Interviewer: The target is the outer membrane lipoprotein-sorting protein from Nannocystis.

Target sequence: MQRWILAMALALGGAAACDDNGGEGGKSGAAPQAELTAEQVVAKHLAALGGLDKLKATKTLVIRGEYQEGSSVDAFVAYRARPNKFRKEGTHEGKAFVKVFDGDKGWLAEGDAPMGPVPAEHAVKMKQYAEFDDALVDAAARGHKVELVGAEDVKGGKAYHLQLTLANGDVEQRWLDATTFLDVKRTVAFKDKSGAQKTKHVTFSDWREVGGLKFNFASEGEVDGKISKVKVQSIEVDGAIDPAKFTAQLANTVAMAR

Starting minibinder: DEDELTEEAKPLLRAFFISDDDEDDGFTLEDMVRSALKMSGLDPDEEDVEEVIELFEETGNPEEVVELVMRIIRRRRRR

The predicted pose of the binder on its target:
């Protein structure tokens, strides 16, 4: 029932690859004790990821990895491109799946079945997910609000706690290591497929540099005590992607994805 | 064509259950059932939607849910 809640690989790839501090000074009057403002914390985070200019100059990502829940291990490939395009191919319990967004319309498929179109009223959320840049990039210009809640202990270290309120009303909590300014953990409120309000707790690890950018190659998600794990195998930054990957024309085959 | 619209709803419903990333669409089962009915040219009936949700809560079985939705679509098109 809850298996689809624990799939985190695309979010990690997107979150790690796309940052931009819009260069416009954001006013922060909310940092009660910290020497840093929310804007300064965000700027240090973007610098730690490889720098705003490099993040904004990145055009494509191909991420390959494995999703683990219990004894199940499922391969996936995620393709991302500007503007607002993605494709995810994977397996679940021996069945292939694909999800595609071409920047305007989305499709889903299971196995070798024809791709089913996502209704237009639901494509809005796919478009938000497809946004190449992380929510912290140009956050104010995109209608997001970023607040520094404070600094606190996380897993035996200090972290800055940010609260993000997205333009769509969604709220995220993020903890950035006070020394490295890389993600330690996040919480994301969501409705599960049954409509029940849930919170996903995500921890991040195995930070590596690829193409001048930092990416987490491992993460662990938890919802109601159920654990899932993502292990990234490779990331290709700015490689060519066949434009047909972002259409309904290609069948889902993880074995043909390279 | 009535059969063509019905067949389009089925792949979408199946793919919804095997998707591994809820964050990329944020849709609930209720949303997808309503969408499948609309794709088939029907106004969603609250009783039908509730019936599908209850079946999933009781069984956790995606194939039974898909079959129930398809039966609802076919039944209502005969009226």
């Amino acid at each position: 029932m809850q298996r689809w809640i624990l799939a985190m690989a695309l979010a990690l790839g997107g979150a790690a690859a796309c940052d931009d501090n819009g260069g416009e000074g954001g006013k922060s009057g909310a940092a009660p004790q910290a020497e840093l403002t929310a804007e300064q914390v965000v700027a240090k985070h973007l610098a730690a990821l490889g720098g705003l200019d490099k993040l904004k100059a990145t055009k494509t990502l191909v991420i390959r990895g494995e999703y683990q829940e219990g004894s199940s291990v499922d391969a996936f490939v995620a393709y991302r491109a500007r503007p607002n395009k993605f494709r995810k191919e994977g397996t679940h319990e021996g069945k292939a799946f694909v999800k595609v967004f071409d920047g305007d319309k989305g499709w889903l498929a299971e196995g070798d079945a024809p791709m089913g179109p996502v209704p237009a009223e639901h494509a809005v959320k796919m478009k938000q997910y497809a946004e190449f840049d992380d929510a912290l990039v140009d956050a104010a210009a995109r209608g997001h609000k970023v607040e520094l809640v404070g600094a606190e202990d996380v897993k035996g270290g200090k972290a800055y706690h940010l609260q993000l309120t997205l333009a769509n009303g969604d709220v995220e909590q993020r903890w950035l290591d006070a020394t490295t300014f890389l993600d330690v953990k996040r919480t994301v409120a969501f409705k599960d497929k049954s409509g029940a309000q849930k919170t996903k707790h995500v921890t991040f690890s195995d930070w590596r540099e690829v193409g001048g950018l930092k990416f987490n190659f491992a993460s662990e998600g938890e919802v109601d005590g159920k654990i899932s794990k993502v292990k990234v195998q490779s990331i290709e930054v700015d490689g060519a992607i066949d434009p047909a990957k972002f259409t309904a024309q290609l069948a889902n085959t993880v074995a043909m994805a390279r | 064509d009535e059969d063509e619209l019905t067949e389009e709803a089925k792949p979408l419903l199946r793919a919804f259950f095997i998707s591994d990333d809820d964050e990329d669409d944020g849709f609930t089962l209720e949303d997808m059932v309503r969408s499948a009915l609309k794709m088939s040219g029907l106004d969603p009936d609250e009783e039908d939607v509730e019936e599908v949700i209850e079946l999933f809560e009781e069984t956790g079985n995606p194939e039974e849910v898909v079959e129930l939705v398809m039966r609802i679509i076919r039944r209502r098109r005969r009226r």

Designer: All structures and binding outcomes here are computed predictions, not measurements.

Interviewer: What happens with the binder edits Pro11Ser, Phe27Ile and Ala36Leu?

Designer: The modelled interface improves, and this candidate becomes the reference. In helix 1, Pro11 only grazes target Pro114, whereas serine hydrogen-bonds to its backbone. In the binder's loop, Ile27 lies against target His122 and Lys125, as phenylalanine does. Position 36 makes no lasting contact either way. The new bond may help, but no edit is isolated.

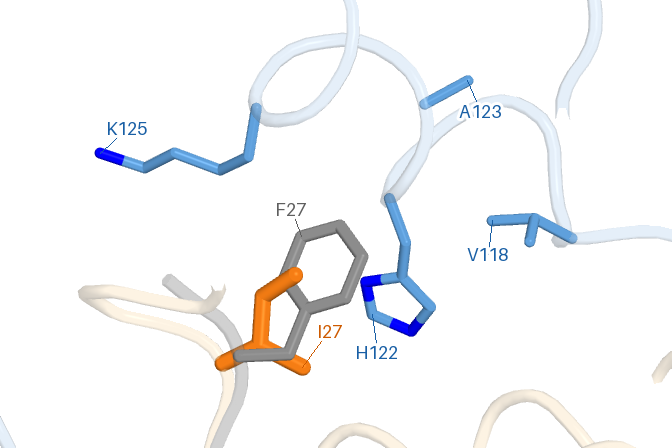
Phe27Ile beside target His122 and Lys125, with the old side chain gray, the new one orange and target residues blue. Dashes in these pictures mark polar contacts in a single prediction; the text goes by what most predictions agree on, which may be fewer bonds.

Interviewer: How about Ser11Glu, Arg14Gln and Glu23Val?

Designer: That candidate comes out behind in the prediction. Glu11 rests on target Ala113, giving up serine's bond to Pro114. Gln14, like arginine, hardly reaches target Glu110, and Val23 only brushes target Met1. The lost hydrogen bond is a plausible cost.

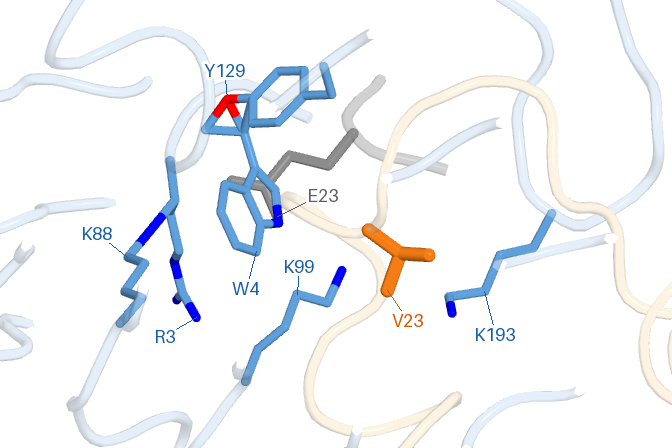
Glu23Val with target Lys88, Lys99 and Tyr129.

Interviewer: And Ile27Lys alone?

Designer: It is expected to hurt. Lysine keeps the contact with target His122 but loses the one with Lys125. A positive charge probably sits poorly beside that target lysine.

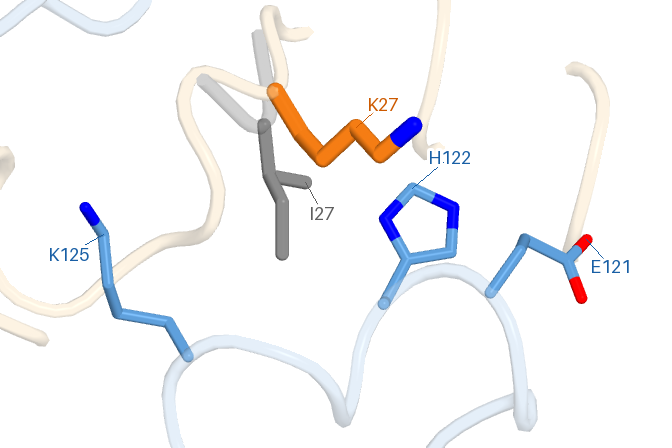
Ile27Lys with target Glu121, His122 and Lys125.

Interviewer: What do Ala15Leu, Asp20Ile and Asp22Asn do?

Designer: The modelled interface deteriorates sharply. Ala15 sits against target Phe97, Leu108 and Ala109, while leucine trades Phe97 for Glu110. Ile20 loses aspartate's contacts with target Met1, Gln2 and Arg3, and position 22 loses its faint ones. The binder also shifts, perhaps because of the bulk at 15 or the loosened loop.

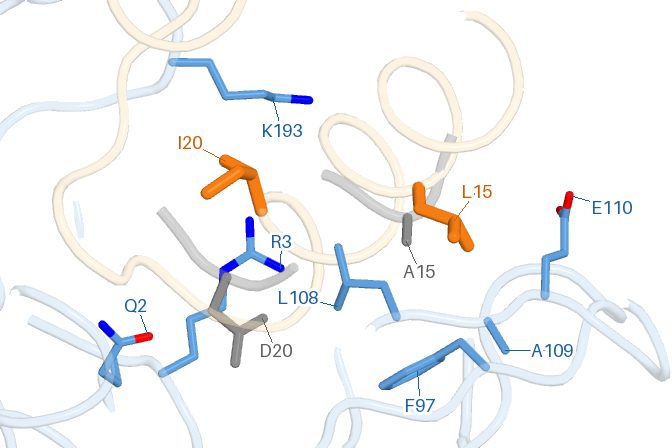
Asp20Ile and Ala15Leu with target Gln2, Arg3, Phe97 and Leu108.

Interviewer: What about Leu12Gln, Phe16Asn and Asp22Glu?

Designer: Together they fall behind in the prediction. Leu12 covers target Leu108 and the stretch from Gly116 to Pro119. Glutamine keeps only the Leu108 packing, adding a hydrogen bond to the Pro117 backbone. Asn16 and Glu22 both engage target Lys193, but these contacts seemingly cannot replace the lost nonpolar packing.

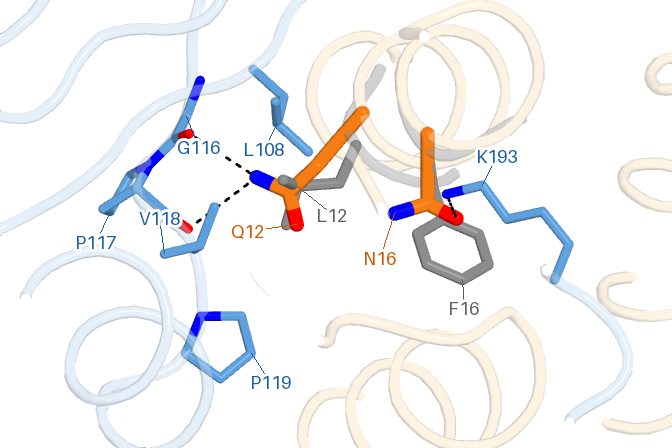
Leu12Gln and Phe16Asn with target Leu108, Pro117 and Lys193.

Interviewer: How do Arg14His, Asp22Gly and Glu23Leu fare?

Designer: They are expected to hurt. Positions 14 and 22 remain marginal, while Leu23 gains packing against target Phe86, Lys99 and Tyr129 where glutamate has no stable partner. These contacts do not explain the decline.

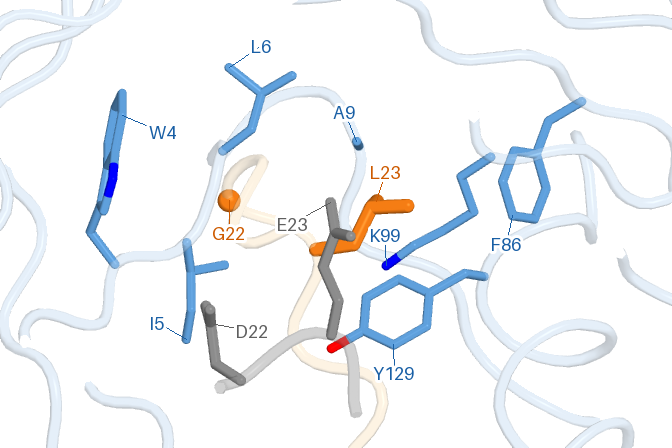
Glu23Leu and Asp22Gly with target Trp4, Phe86, Lys99 and Tyr129.

Interviewer: And Ala15Arg, Asp21Glu and Asp22Met?

Designer: The modelled interface deteriorates. Arg15 meets target Glu110 instead of Phe97, Glu21 loses aspartate's salt bridge to target Lys193, and Met22 finds no partner. The binder moves, and Ser11 loses its hydrogen bond. Arginine may be too long here, though the loop edits could also contribute.

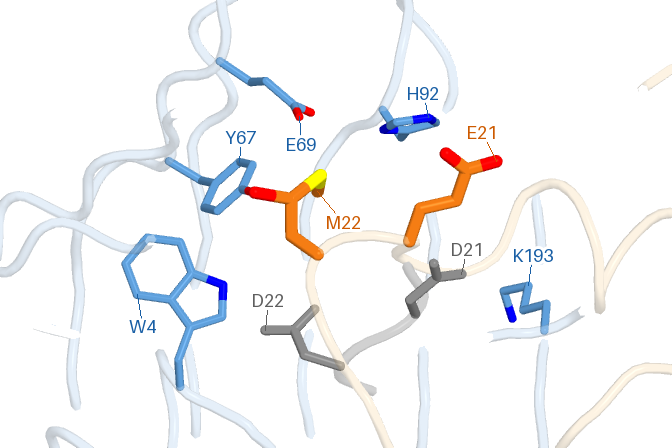
Asp21Glu and Asp22Met with target Trp4, Tyr67 and Lys193, the old binder overlaid on the new pose.

Interviewer: What does Ala15Pro do by itself?

Designer: It comes out behind in the prediction. Proline keeps target Leu108 and Ala109 but exchanges Phe97 for Glu110. Lacking a backbone amide hydrogen, it may also distort helix 1.

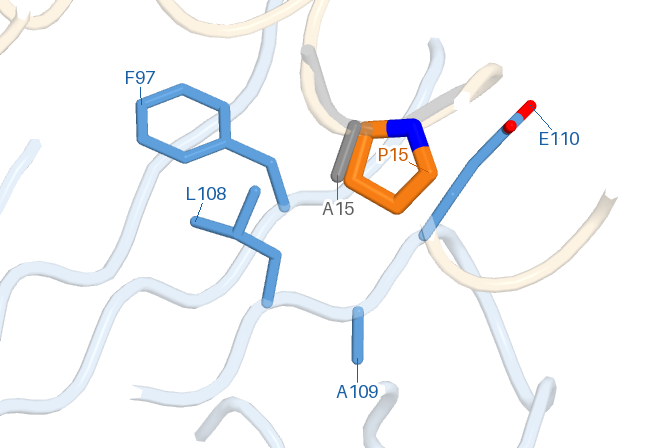
Ala15Pro with target Phe97, Leu108, Ala109 and Glu110.

Interviewer: And Asp21Glu by itself?

Designer: The prediction is essentially unchanged, so the reference stays. Both acids touch target Phe190 and sit near the like charge of Asp192. A hydrogen bond to the backbone of target Lys193 replaces the salt bridge, apparently an even trade. This points to Arg15 or Met22 in the earlier setback.

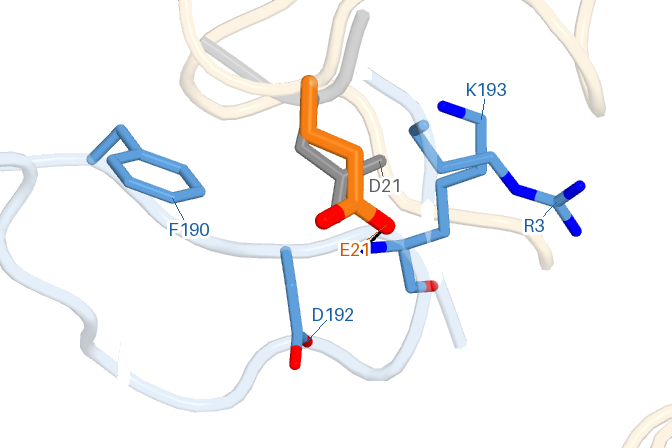
Asp21Glu with target Phe190, Asp192 and Lys193.

Interviewer: What about Asp24Thr?

Designer: It comes out ahead in the prediction and joins the reference. Aspartate only skims target Trp4 and Lys99, while threonine settles against Lys193. The backbone of binder Phe17 gains a hydrogen bond to that lysine too. A small, uncharged side chain may let the loop seat better.

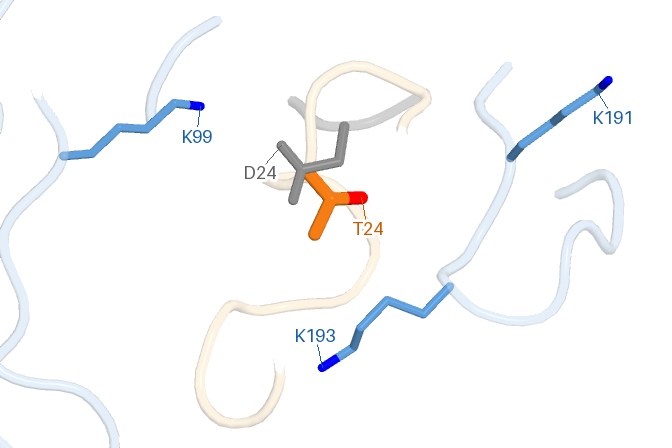
Asp24Thr with target Lys99, Lys191 and Lys193.

Interviewer: What follows from Leu12Arg, Asp31Thr and Ser35Leu?

Designer: They are expected to hurt badly. Arg12 loses leucine's packing on target Leu108 and Val118. In helix 2, Thr31 gives up a salt bridge to target Lys125, and Leu35 cannot make serine's hydrogen bonds to target Glu121 and His122. The binder shifts, plausibly because both helices lose their footing.

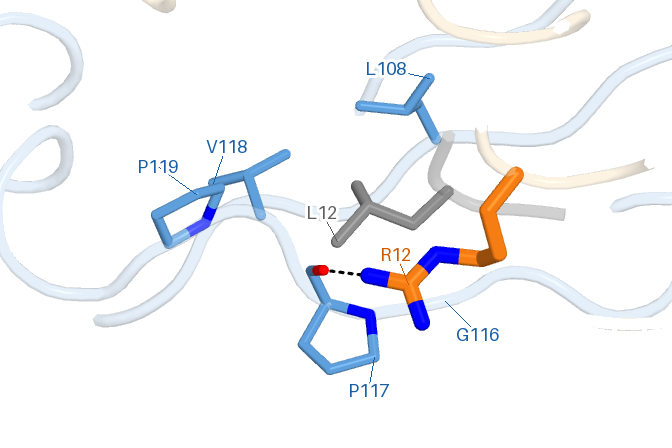
Leu12Arg with target Leu108, Pro117 and Val118.

Interviewer: How does Ile27Gln do?

Designer: It falls far behind in the prediction. Glutamine hydrogen-bonds to target His122 but leaves Lys125, which also loses its salt bridge to binder Asp31. Since neutral glutamine and charged lysine both fare poorly, this spot seems to prefer nonpolar packing.

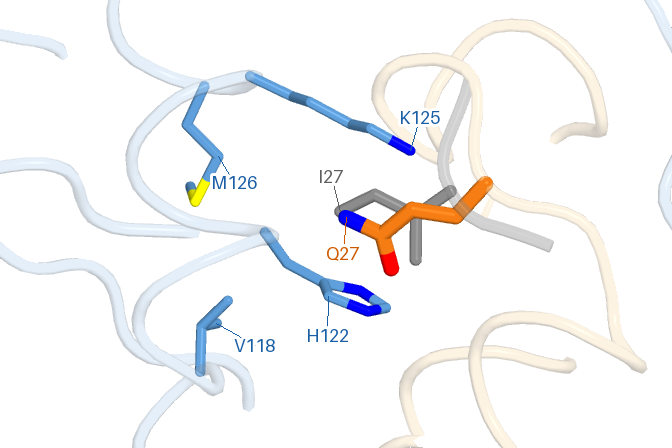
Ile27Gln with target His122 and Lys125.

Interviewer: And Ala15Val, Phe16Tyr and Ile18Ser?

Designer: With these, the modelled interface deteriorates. Val15 adds contact with target Glu110, and Tyr16 stays against target Lys193 without the backbone hydrogen bond. Ser18 swaps isoleucine's packing on target Lys95, Phe97 and Glu110 for hydrogen bonds to His92 and Glu110. Uncovering the aromatic ring could be costly, but this candidate cannot separate the edits.

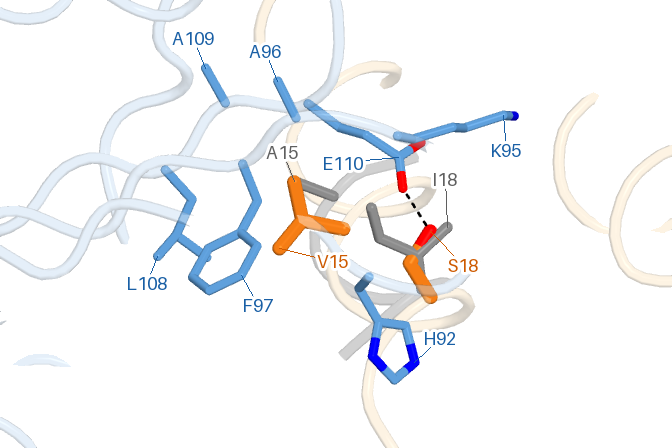
Ile18Ser and Ala15Val with target His92, Phe97 and Glu110.

Interviewer: What about Phe16Tyr, Asp20Tyr and Asp21Glu?

Designer: The prediction puts them behind. Tyr16 preserves the contacts with target Lys193, and Glu21 again replaces its salt bridge with a hydrogen bond. Tyr20 removes a like charge near target Glu69 and leans on Tyr67 and His92. Losses elsewhere, including binder Asp25's salt bridge to target Lys99, may outweigh that.

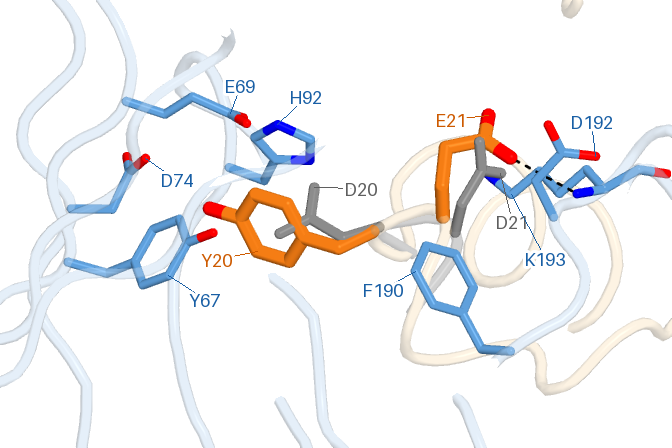
Asp20Tyr and Asp21Glu with target Tyr67, His92, Asp192 and Lys193.

Interviewer: What does Asp22Ile do?

Designer: This edit is expected to hurt. In the current reference, Asp22 touches target Phe190 and forms a salt bridge with Lys200. Isoleucine touches both but cannot pair with the charge, and the binder shifts. The acid probably helps position the loop.

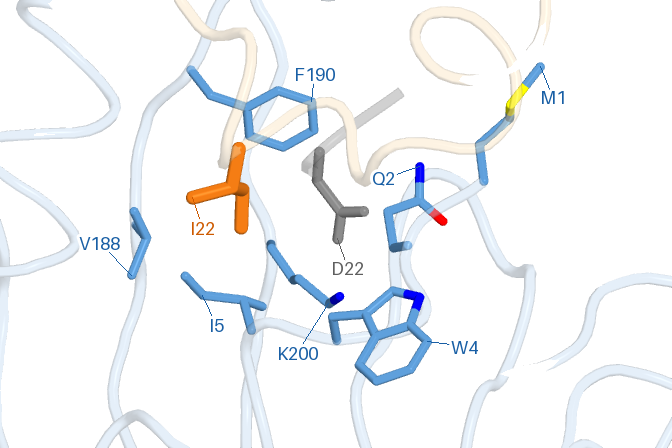
Asp22Ile with target Met1, Phe190 and Lys200.

Interviewer: And Glu8Arg?

Designer: It comes out behind in the prediction. Arginine retains the packing on target Pro114 and Pro117 and adds a hydrogen bond to the Met115 backbone, so the contacts leave this result unexplained.

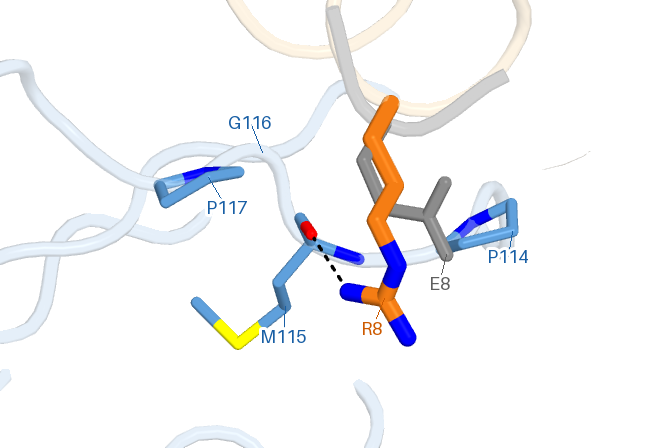
Glu8Arg with target Pro114, Met115 and Pro117.

Interviewer: How about Ala15Val, Phe16Tyr and Lys38Arg?

Designer: The modelled interface improves, making this the reference. Val15 keeps alanine's contacts with target Leu108 and Ala109 and adds Lys99 and Glu110, perhaps filling the space better. Tyr16 stays on target Lys193, and Arg38, like lysine, scarcely reaches target Glu121. The earlier candidate with Val15 and Tyr16 differs only at 18 and 38. With 38 so peripheral, keeping Ile18 is the likelier reason for the reversal.

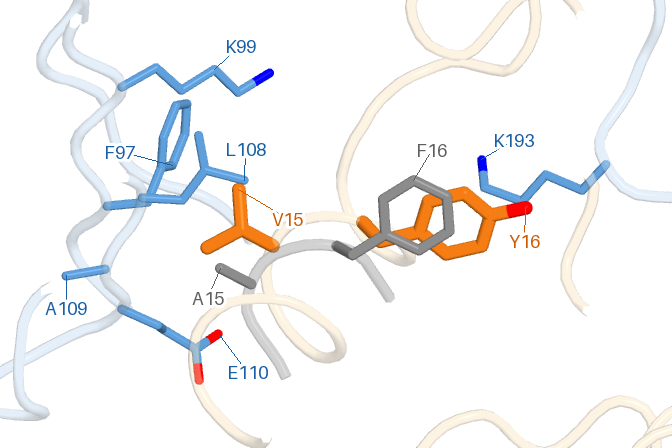
Ala15Val and Phe16Tyr with target Lys99, Leu108, Glu110 and Lys193.

Interviewer: What happens with Ser11Pro, Phe17Leu and Met32Leu?

Designer: That candidate lands far behind in the prediction. Proline cannot donate serine's hydrogen bond to target Pro114, and nearby binder Glu7 and Glu8 lose packing. Position 17 stays marginal, while position 32 moves from target His122 to Pro119. This fits a useful role for Ser11 without isolating it.

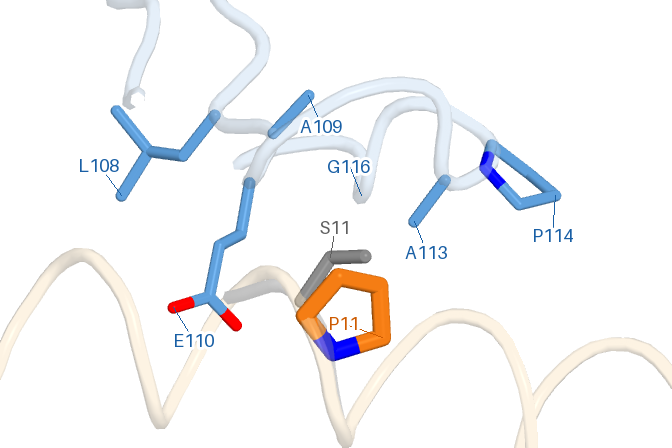
Ser11Pro with target Leu108, Pro114 and Gly116.

Interviewer: Which design is best overall?

Designer: The one carrying Pro11Ser, Ala15Val, Phe16Tyr, Asp24Thr, Phe27Ile, Ala36Leu and Lys38Arg. It comes out far ahead of the start in the prediction, with a confidently modelled interface.

Final sequence: DEDELTEEAKSLLRVYFISDDDETDGITLEDMVRSLLRMSGLDPDEEDVEEVIELFEETGNPEEVVELVMRIIRRRRRR

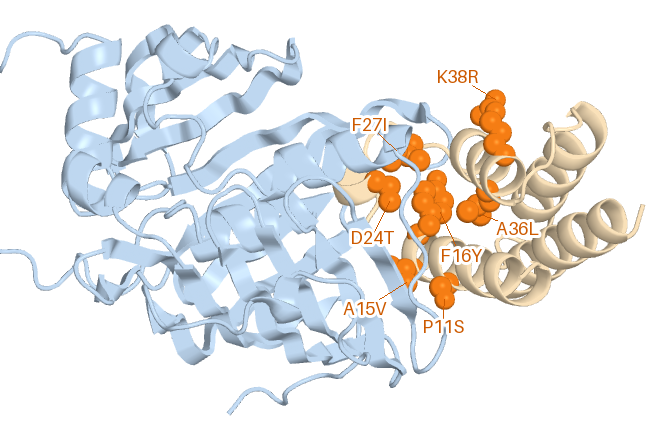
The final complex, with the target pale blue, the binder pale orange and side chains that differ from the start as orange spheres.

Interviewer: So what does this target want from a binder?

Designer: In helix 1, the predictions favor nonpolar packing: Leu12 on target Leu108 and Gly116 to Val118, a compact Val15 over target Leu108 and Ala109, and Ile18 on target Phe97. Alongside these, they favor Ser11 donating a hydrogen bond to target Pro114, and an aromatic residue at 16 against target Lys193. Most of that evidence comes from combined edits.

In the loop, single edits support threonine over aspartate at 24, aspartate at 22 near target Lys200, and nonpolar isoleucine at 27 against target His122. Either acid serves at 21. The modelled backbone also contributes, with binder Gly26 and Leu29 bonding to target Lys191 and Lys193, while Ser35 in helix 2 offers a small polar partner to target Glu121 and His122.

The predictions argue against lysine or glutamine at 27, proline at 15 and arginine at 8, and less directly against large side chains at 15 or polar ones at 12 and 18. They also caution against trading established nonpolar packing for an extra hydrogen bond.